# Designing a minibinder against a Lamin Tail Domain

The target is a Lamin Tail Domain from Clostridiaceae.

Target sequence: METATSNTGIVISDIDKVGEIVTIKNTSGVDVNLEGWTLVSVTGDQRYTFGDFVIKAGASITIASGKSEGDIKWCAANIWNNSGDDFGVLMDDKGSVFSSFED

Starting binder: SEERLMAGLRRIARKMRRLSENPGSERAMRDILREIERLPSSEAFKREFKRNFIRWWRRKRRKAAARAAAAQ

Folding the sequences together gives this model.
Amino acid sequence: METATSNTGIVISDIDKVGEIVTIKNTSGVDVNLEGWTLVSVTGDQRYTFGDFVIKAGASITIASGKSEGDIKWCAANIWNNSGDDFGVLMDDKGSVFSSFED
Amino acid sequence: SEERLMAGLRRIARKMRRLSENPGSERAMRDILREIERLPSSEAFKREFKRNFIRWWRRKRRKAAARAAAAQ
Repeated sequence: METATSNTGIVISDIDKVGEIVTIKNTSGVDVNLEGWTLVSVTGDQRYTFGDFVIKAGASITIASGKSEGDIKWCAANIWNNSGDDFGVLMDDKGSVFSSFED
Repeated sequence: SEERLMAGLRRIARKMRRLSENPGSERAMRDILREIERLPSSEAFKREFKRNFIRWWRRKRRKAAARAAAAQ
């Protein structure tokens, strides 16, 4: 029985604070379904929980907030460009995380 | 547990905000590294977090130095 790799190789590759865009890259070599994963803005404790969404091997996707548009729209409110410094983490459905800092 | 991880991350974020107001504080920087090391998370995550944090801290120090130079 084959099992998917949990979040090894799924990373936040960029957070554009002013642009309100988070980029997530699948560096793992296999397609991964992100259902149940959570993107978190740690300072504000703001969370986006992914639904049924497959990030293909080698692909990057964008999660947009505020006025931006991307592959996934999180919300209309600013998440990143609204107060002091913040950082993001990406949690899989098993609690593994990866983060990228922004200025 | 996830709750403990998130509590640790929020504590680190608060300390980073404080450090950004005085980025020359090596004591505060080292305290944050210690907090990252104590997170209930994988060693791979801690290594990447420490790398990203050091880059962030060096950037904040450069910005503070530039701001001080411009203001004088």

Every structure and outcome here is a computed view of the interface, not a laboratory measurement.

## Helices 1 and 3 against the target's strands

In binder helix 1, L5 rests on target V97, and L9 on target F87 and V89. In helix 3, F49 touches target F87 and F101, and R59 target D103. What is the likely effect of L5→Y, L9→D, F49→Q and R59→Y together?

Likely a large loss in binding, so the starting design remains the parent sequence, the best so far. The mutant has no reliable pose. Putting charged D9 and polar Q49 against a hydrophobic surface is a plausible cause, though no substitution is tested alone.

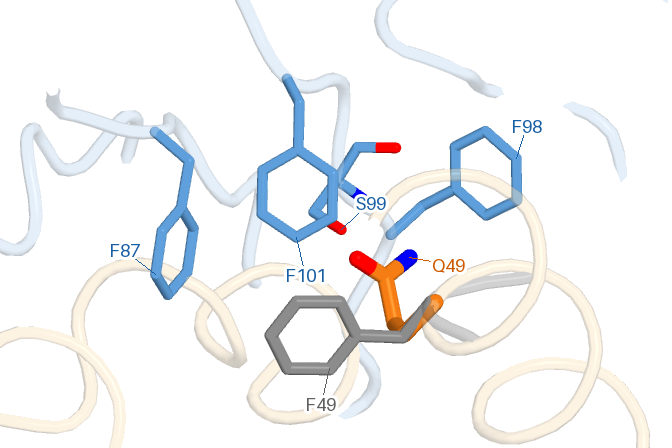
Binder F49→Q laid onto the parent's pose near target F87 and F101, with the old side chain gray, the new one orange and target residues blue. Throughout, dashed lines are the polar contacts of just the one model drawn; only those that persist from model to model count as bonds in the text.

Binder R17, in helix 1, grazes target T43 and D85, while E48, in helix 3, has no steady partner. Do R17→K and E48→Q cost anything in binding?

No, predicted binding holds, and the parent sequence stays. K17 still brushes target D85, and Q48 settles on target F98. Both are mild changes at positions that seem peripheral in this pose.

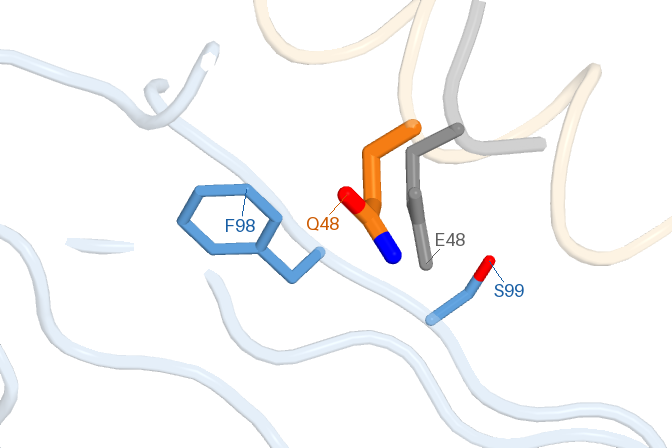
Binder E48→Q beside target F98 and S99.

Binder L9, M16 and F49 surround target F87, and F45 covers target V97, F98 and S99. What is the expected effect of L9→R, M16→Q, F45→L and F49→Y?

They are expected to diminish binding and are dropped. No dependable pose emerges, perhaps because every side chain substituted around target F87 becomes more polar.

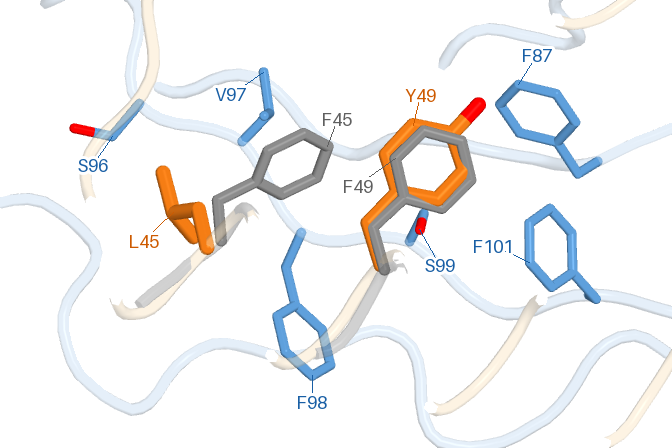
Binder F45→L and F49→Y laid onto the parent's pose near target F87, V97, F98 and F101.

Binder E21, in helix 1, makes no lasting contact, whereas F49 lies against target F87 and F101. Does the mutant with E21→K and F49→M bind less well than the parent sequence?

No, it is predicted to bind better and becomes the parent sequence. K21 stays clear of the target, M49 keeps only target F87, and binder R17 now meets target G84. Methionine preserves hydrophobic character, and lysine may suit this acidic target from a distance, but the contacts do not explain the gain.

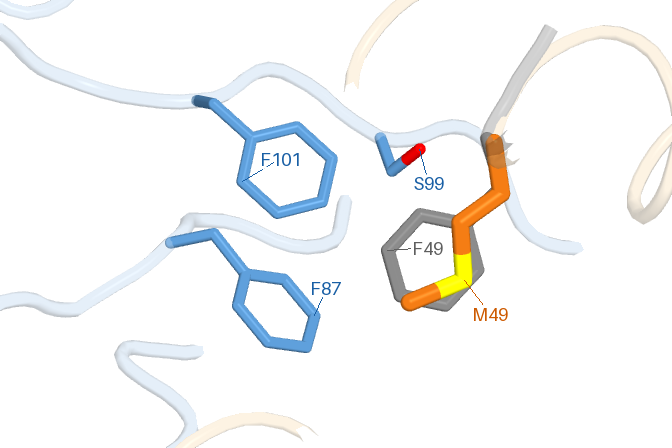
Binder F49→M near target F87, S99 and F101.

## The surface between target R47 and F98

Binder M6, in helix 1, only skims target V40, V42, D45 and R47, and R17 leans on target G84. Is the interaction likely to be reinforced by M6→I and R17→K?

No, it is likely undermined, and neither is kept. I6 sits against target D45, K17 hardly reaches target D85, and binder A13 leaves target F87. Binder R10 gains a hydrogen bond to the backbone of target T43, but a carboxylate is probably a poor partner for isoleucine.

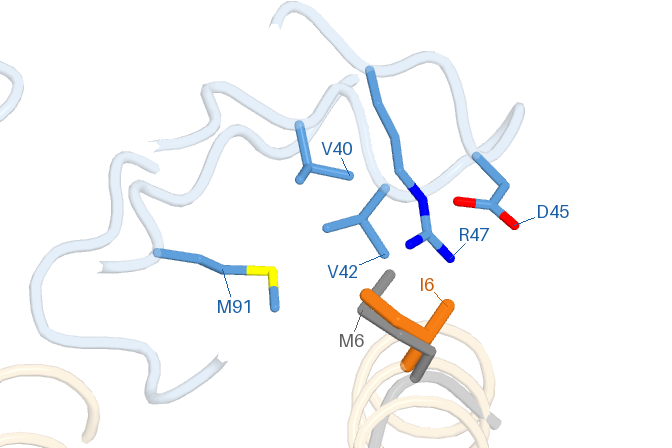
Binder M6→I among target V40, V42, D45 and R47.

Binder L5 and F45 both touch target V97, with F45 also covering target F98 and S99. M49 meets target F87, and F53, further along helix 3, has no steady contact. Do L5→S, F45→A, M49→F and F53→M damage binding?

They don't: predicted binding improves greatly, making this the new parent sequence. The pose shifts. S5 hydrogen-bonds to the backbone of target G95, A45 touches target F98, F49 fits against target F87, V89 and S100, and M53 joins it on F87. Binder M6 now nestles against target V40, R47 and M91, while binder L9 and A13 are off target F87. Smaller side chains at 5 and 45 may let the helices reseat, but the gain belongs to the whole set.

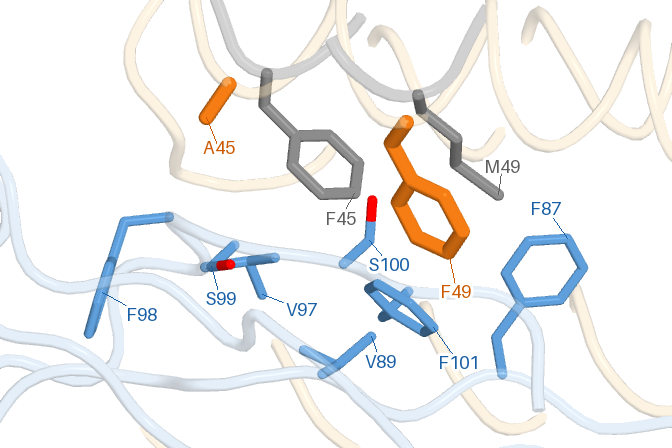
Binder F45→A and M49→F near target F87, V89, F98 and S100.

Binder M6 now lies on target V40, R47 and M91, while R67, in helix 3, has no steady partner. What is the likely effect of M6→I with R67→K?

Likely a gain in binding, and both are carried forward. I6 contacts target R47 and M91, binder L9 picks up target V40, and binder E2 regains target M91. K67 remains unengaged. The earlier I6 faced an aspartate, whereas this one has a methionine and an arginine's aliphatic stem, so the pose may decide its value. The accompanying substitution also differs, however.

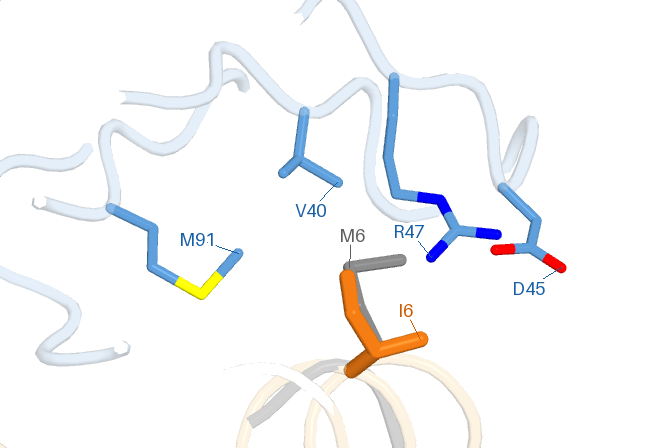
Binder M6→I near target V40, R47 and M91.

## The binder's loop and helix 1

Binder R10, in helix 1, forms a salt bridge with target D45, and the backbone of loop residue P40 hydrogen-bonds to target S96 and V97. A45 touches target F98, and F49 target F87, V89 and S100. Do R10→Q, P40→Y, A45→V and F49→H cost anything?

Yes, much of the predicted binding is lost, and the parent sequence stands. The mutant cannot be placed with confidence. The set removes a charge, frees the loop, adds bulk and puts a polar ring into a hydrophobic contact, any of which could matter.

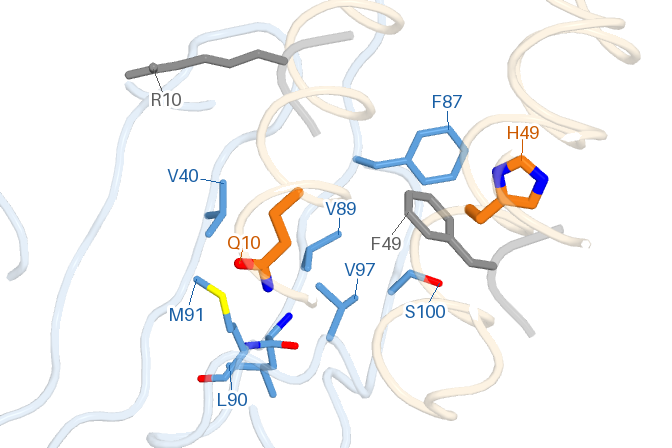
Binder R10→Q and F49→H laid onto the parent's pose near target V40, F87, V89 and S100.

Binder I6 rests on target R47 and M91, and P40 makes backbone bonds to target S96 and V97. How are I6→K and P40→I expected to affect binding?

They are expected to diminish it sharply and are discarded. K6 brings a positive charge close to target R47. I40 touches target V97, but its backbone bonds disappear, as does binder S41's bond to that residue. Repulsion and a looser loop probably outweigh a new salt bridge from binder R55 to target E102.

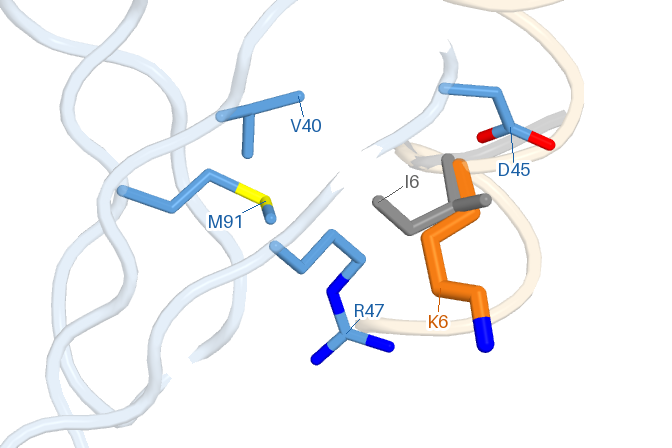
Binder I6→K near target R47 and M91.

Binder R17 hydrogen-bonds to the backbone of target T43, and K63, in helix 3, has no regular contact. Does the mutant with R17→K and K63→R bind less well?

No, it is modelled to bind about as well, so the parent sequence is retained. K17 keeps the hydrogen bond and R63 stays free, although binder P40 loses its backbone bond with target V97. Either basic side chain apparently serves at 17.

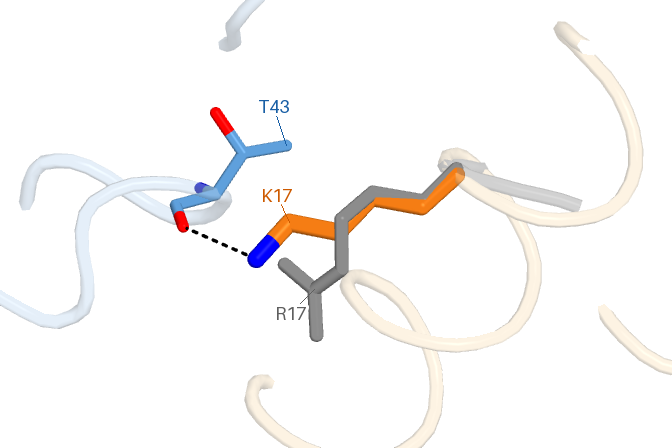
Binder R17→K beside target T43.

Binder E2 and I6, both in helix 1, share target M91, and I6 also touches target R47. Are E2→F and I6→D likely to reinforce the interaction?

No, they likely weaken it and are set aside. F2 lies on target T38 and M91, and D6 forms a salt bridge with target R47. However, binder R10 loses its packing on target D45, and binder A13 leaves target T43. An exposed ion pair may be worth less than isoleucine's hydrophobic fit.

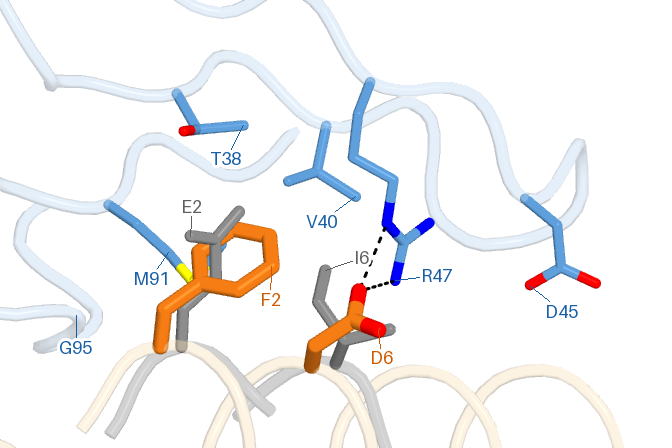
Binder E2→F and I6→D near target T38, R47 and M91.

Binder I6 sits against target R47 and M91, and M53 against target F87. Do I6→Q and M53→V damage binding?

They do: predicted binding suffers badly, and the parent sequence stays. Q6 hydrogen-bonds to target R47 and still touches M91, while V53 still reaches target F87. Binder E2, R10 and A13 each give up some packing, suggesting that helix 1 sits differently. Every mutant with a polar or charged residue at 6 has fared worse, though always with a second substitution.

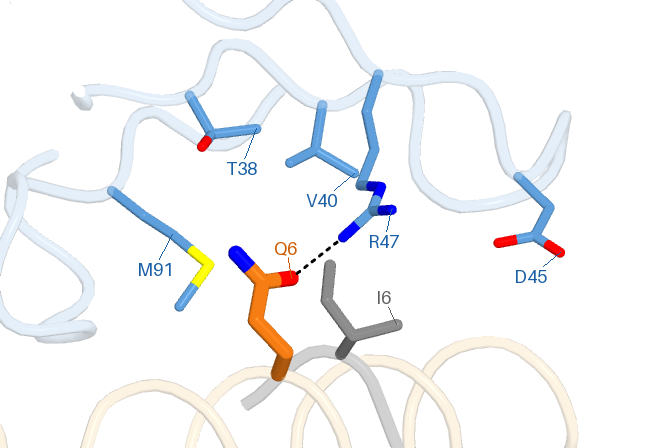
Binder I6→Q near target R47 and M91.

Binder A13, in helix 1, fits against target V42 and T43, and P40 bonds through its backbone to target S96 and V97. What is the likely effect of A13→L and P40→R?

Likely a large loss in binding, so neither is adopted. No convincing pose is found. Leucine may be too big for the space alanine fills, and the loop may again miss proline's rigidity.

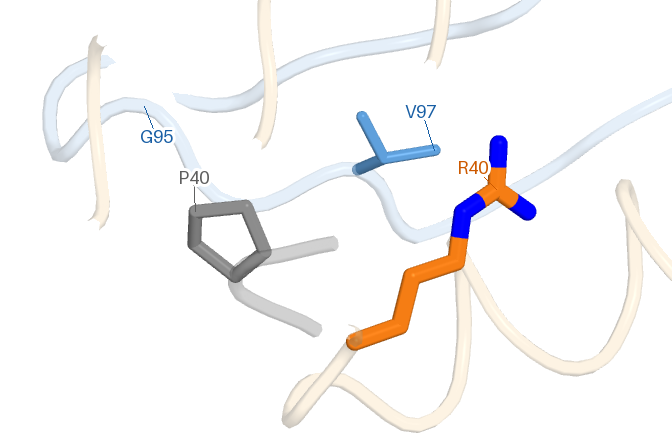
Binder P40→R laid onto the parent's pose near target G95 and V97.

## Helix 3 and the surface around target F87

Binder E48 hydrogen-bonds to the backbone of target S100, and R59 forms a salt bridge with target E102. Do E48→D and R59→K cost anything?

No, computed binding holds, and the parent sequence is unchanged. The shorter D48 only grazes target S100, while K59 keeps the salt bridge. The hydrogen bond from 48 therefore looks dispensable.

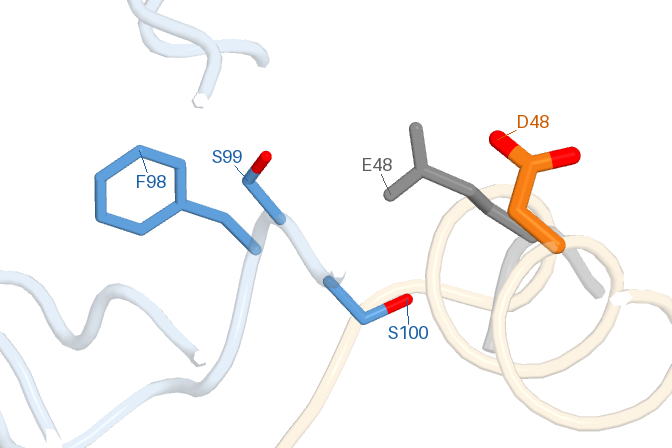
Binder E48→D near target F98, S99 and S100.

Binder L9 covers target V40 and V89, and E48 bonds to the backbone of target S100. What effect are L9→V and E48→N expected to have?

They are expected to diminish binding greatly and are not kept. V9 touches target V42, F87 and V89, and N48 just brushes target S99. Binder A13 and M16 both leave target T43. Since shortening 48 was tolerated before, valine is the stronger suspect, perhaps drawing helix 1 out of position, though the lost charge at 48 could contribute.

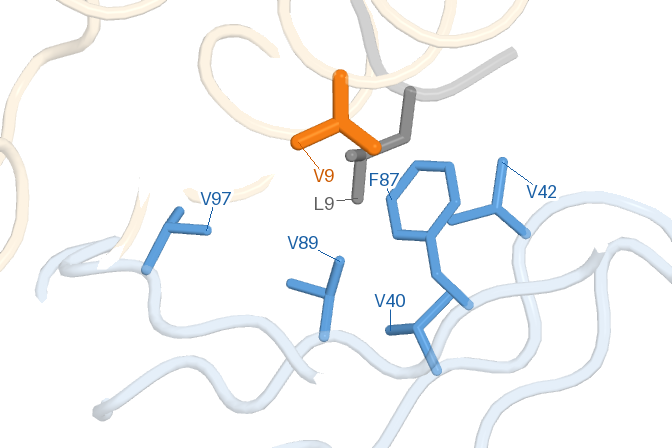
Binder L9→V among target V40, V42, F87 and V89.

Binder N52 touches target F87 and hydrogen-bonds to target S100. W56 lies across target D85, F87 and E102, hydrogen-bonding to D85. Does the mutant with N52→M and W56→K bind less well?

Yes, it is predicted to bind less well, and the parent sequence remains. M52 spreads over target F87 and S100 through E102 without the hydrogen bonds. K56 forms salt bridges with target D85 and E102 but leaves F87. The ion pairs apparently cannot replace tryptophan's broad ring and asparagine's bonds.

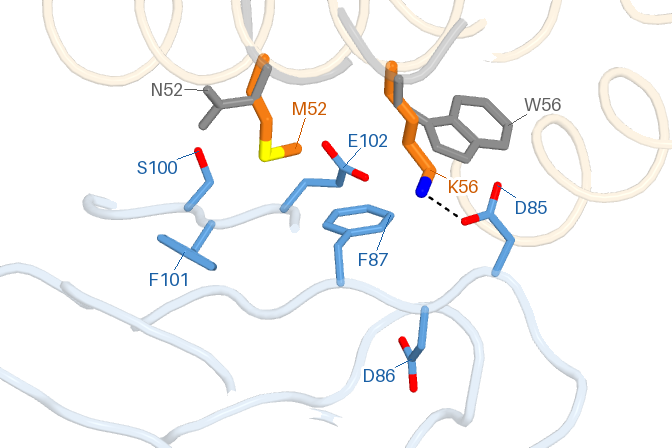
Binder N52→M and W56→K near target D85, F87, S100 and E102.

Binder E2 touches target M91, and W56 covers target D85, F87 and E102 while hydrogen-bonding to D85. Is the interaction likely to be reinforced by E2→R and W56→F?

No, it is likely undermined, and both are left behind. R2 hydrogen-bonds to target T38 and T49 but approaches the like charge of target R47, and binder I6 slips off target M91. F56 keeps tryptophan's packing partners but cannot donate its hydrogen bond. Either change could explain the loss.

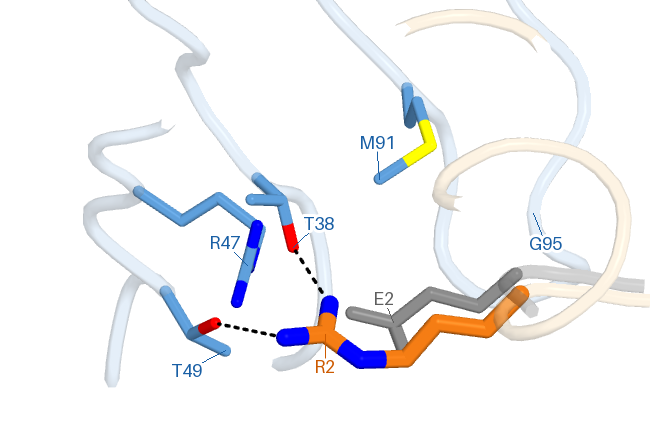
Binder E2→R near target T38, R47, T49 and M91.

## What the target favors

The best design is the mutant that introduced M6→I with R67→K. It also carries L5→S, E21→K, F45→A and F53→M, with F49 restored. It has a confidently modelled interface and is predicted to bind far better than the starting design.

Final binder: SEERSIAGLRRIARKMRRLSKNPGSERAMRDILREIERLPSSEAAKREFKRNMIRWWRRKRRKAAAKAAAAQ

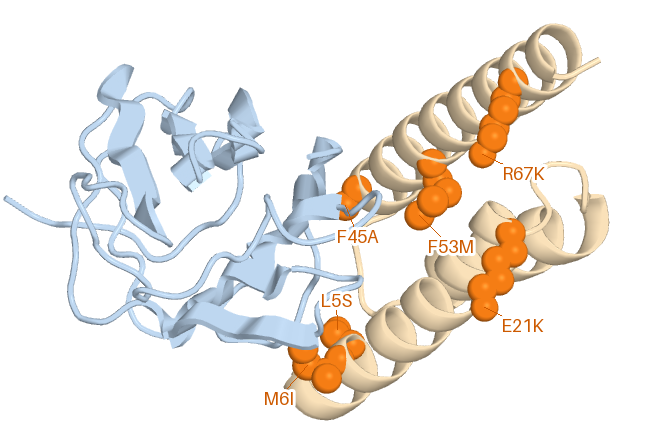
The final complex, with the target pale blue, the binder pale orange and side chains that differ from the start as orange spheres.

Because the substitutions came in groups, preferences at single positions remain inferences. The predictions favor a hydrophobic center: binder M16, F49, M53 and W56 around target F87, L9 on target V40 and V89, and I6 against target R47 and M91. They favor small residues at binder positions 5, 13 and 45, and proline at 40, where the loop bonds to target S96 and V97.

Around that center, the favored design uses binder S5, R17 and N52 to hydrogen-bond to the target's backbone, and W56 to bond to target D85. Binder R10, R59 and K60 pair with target D45, E102 and D85, respectively. Lysine appears to serve as well as arginine at 17 and 59 in this pose, and aspartate as well as glutamate at 48.

The predictions argue against polar or charged side chains at binder positions 6, 9 and 49, a shorter side chain at 9, added positive charge beside target R47, and giving up P40 or W56, even where the replacement brings new contacts.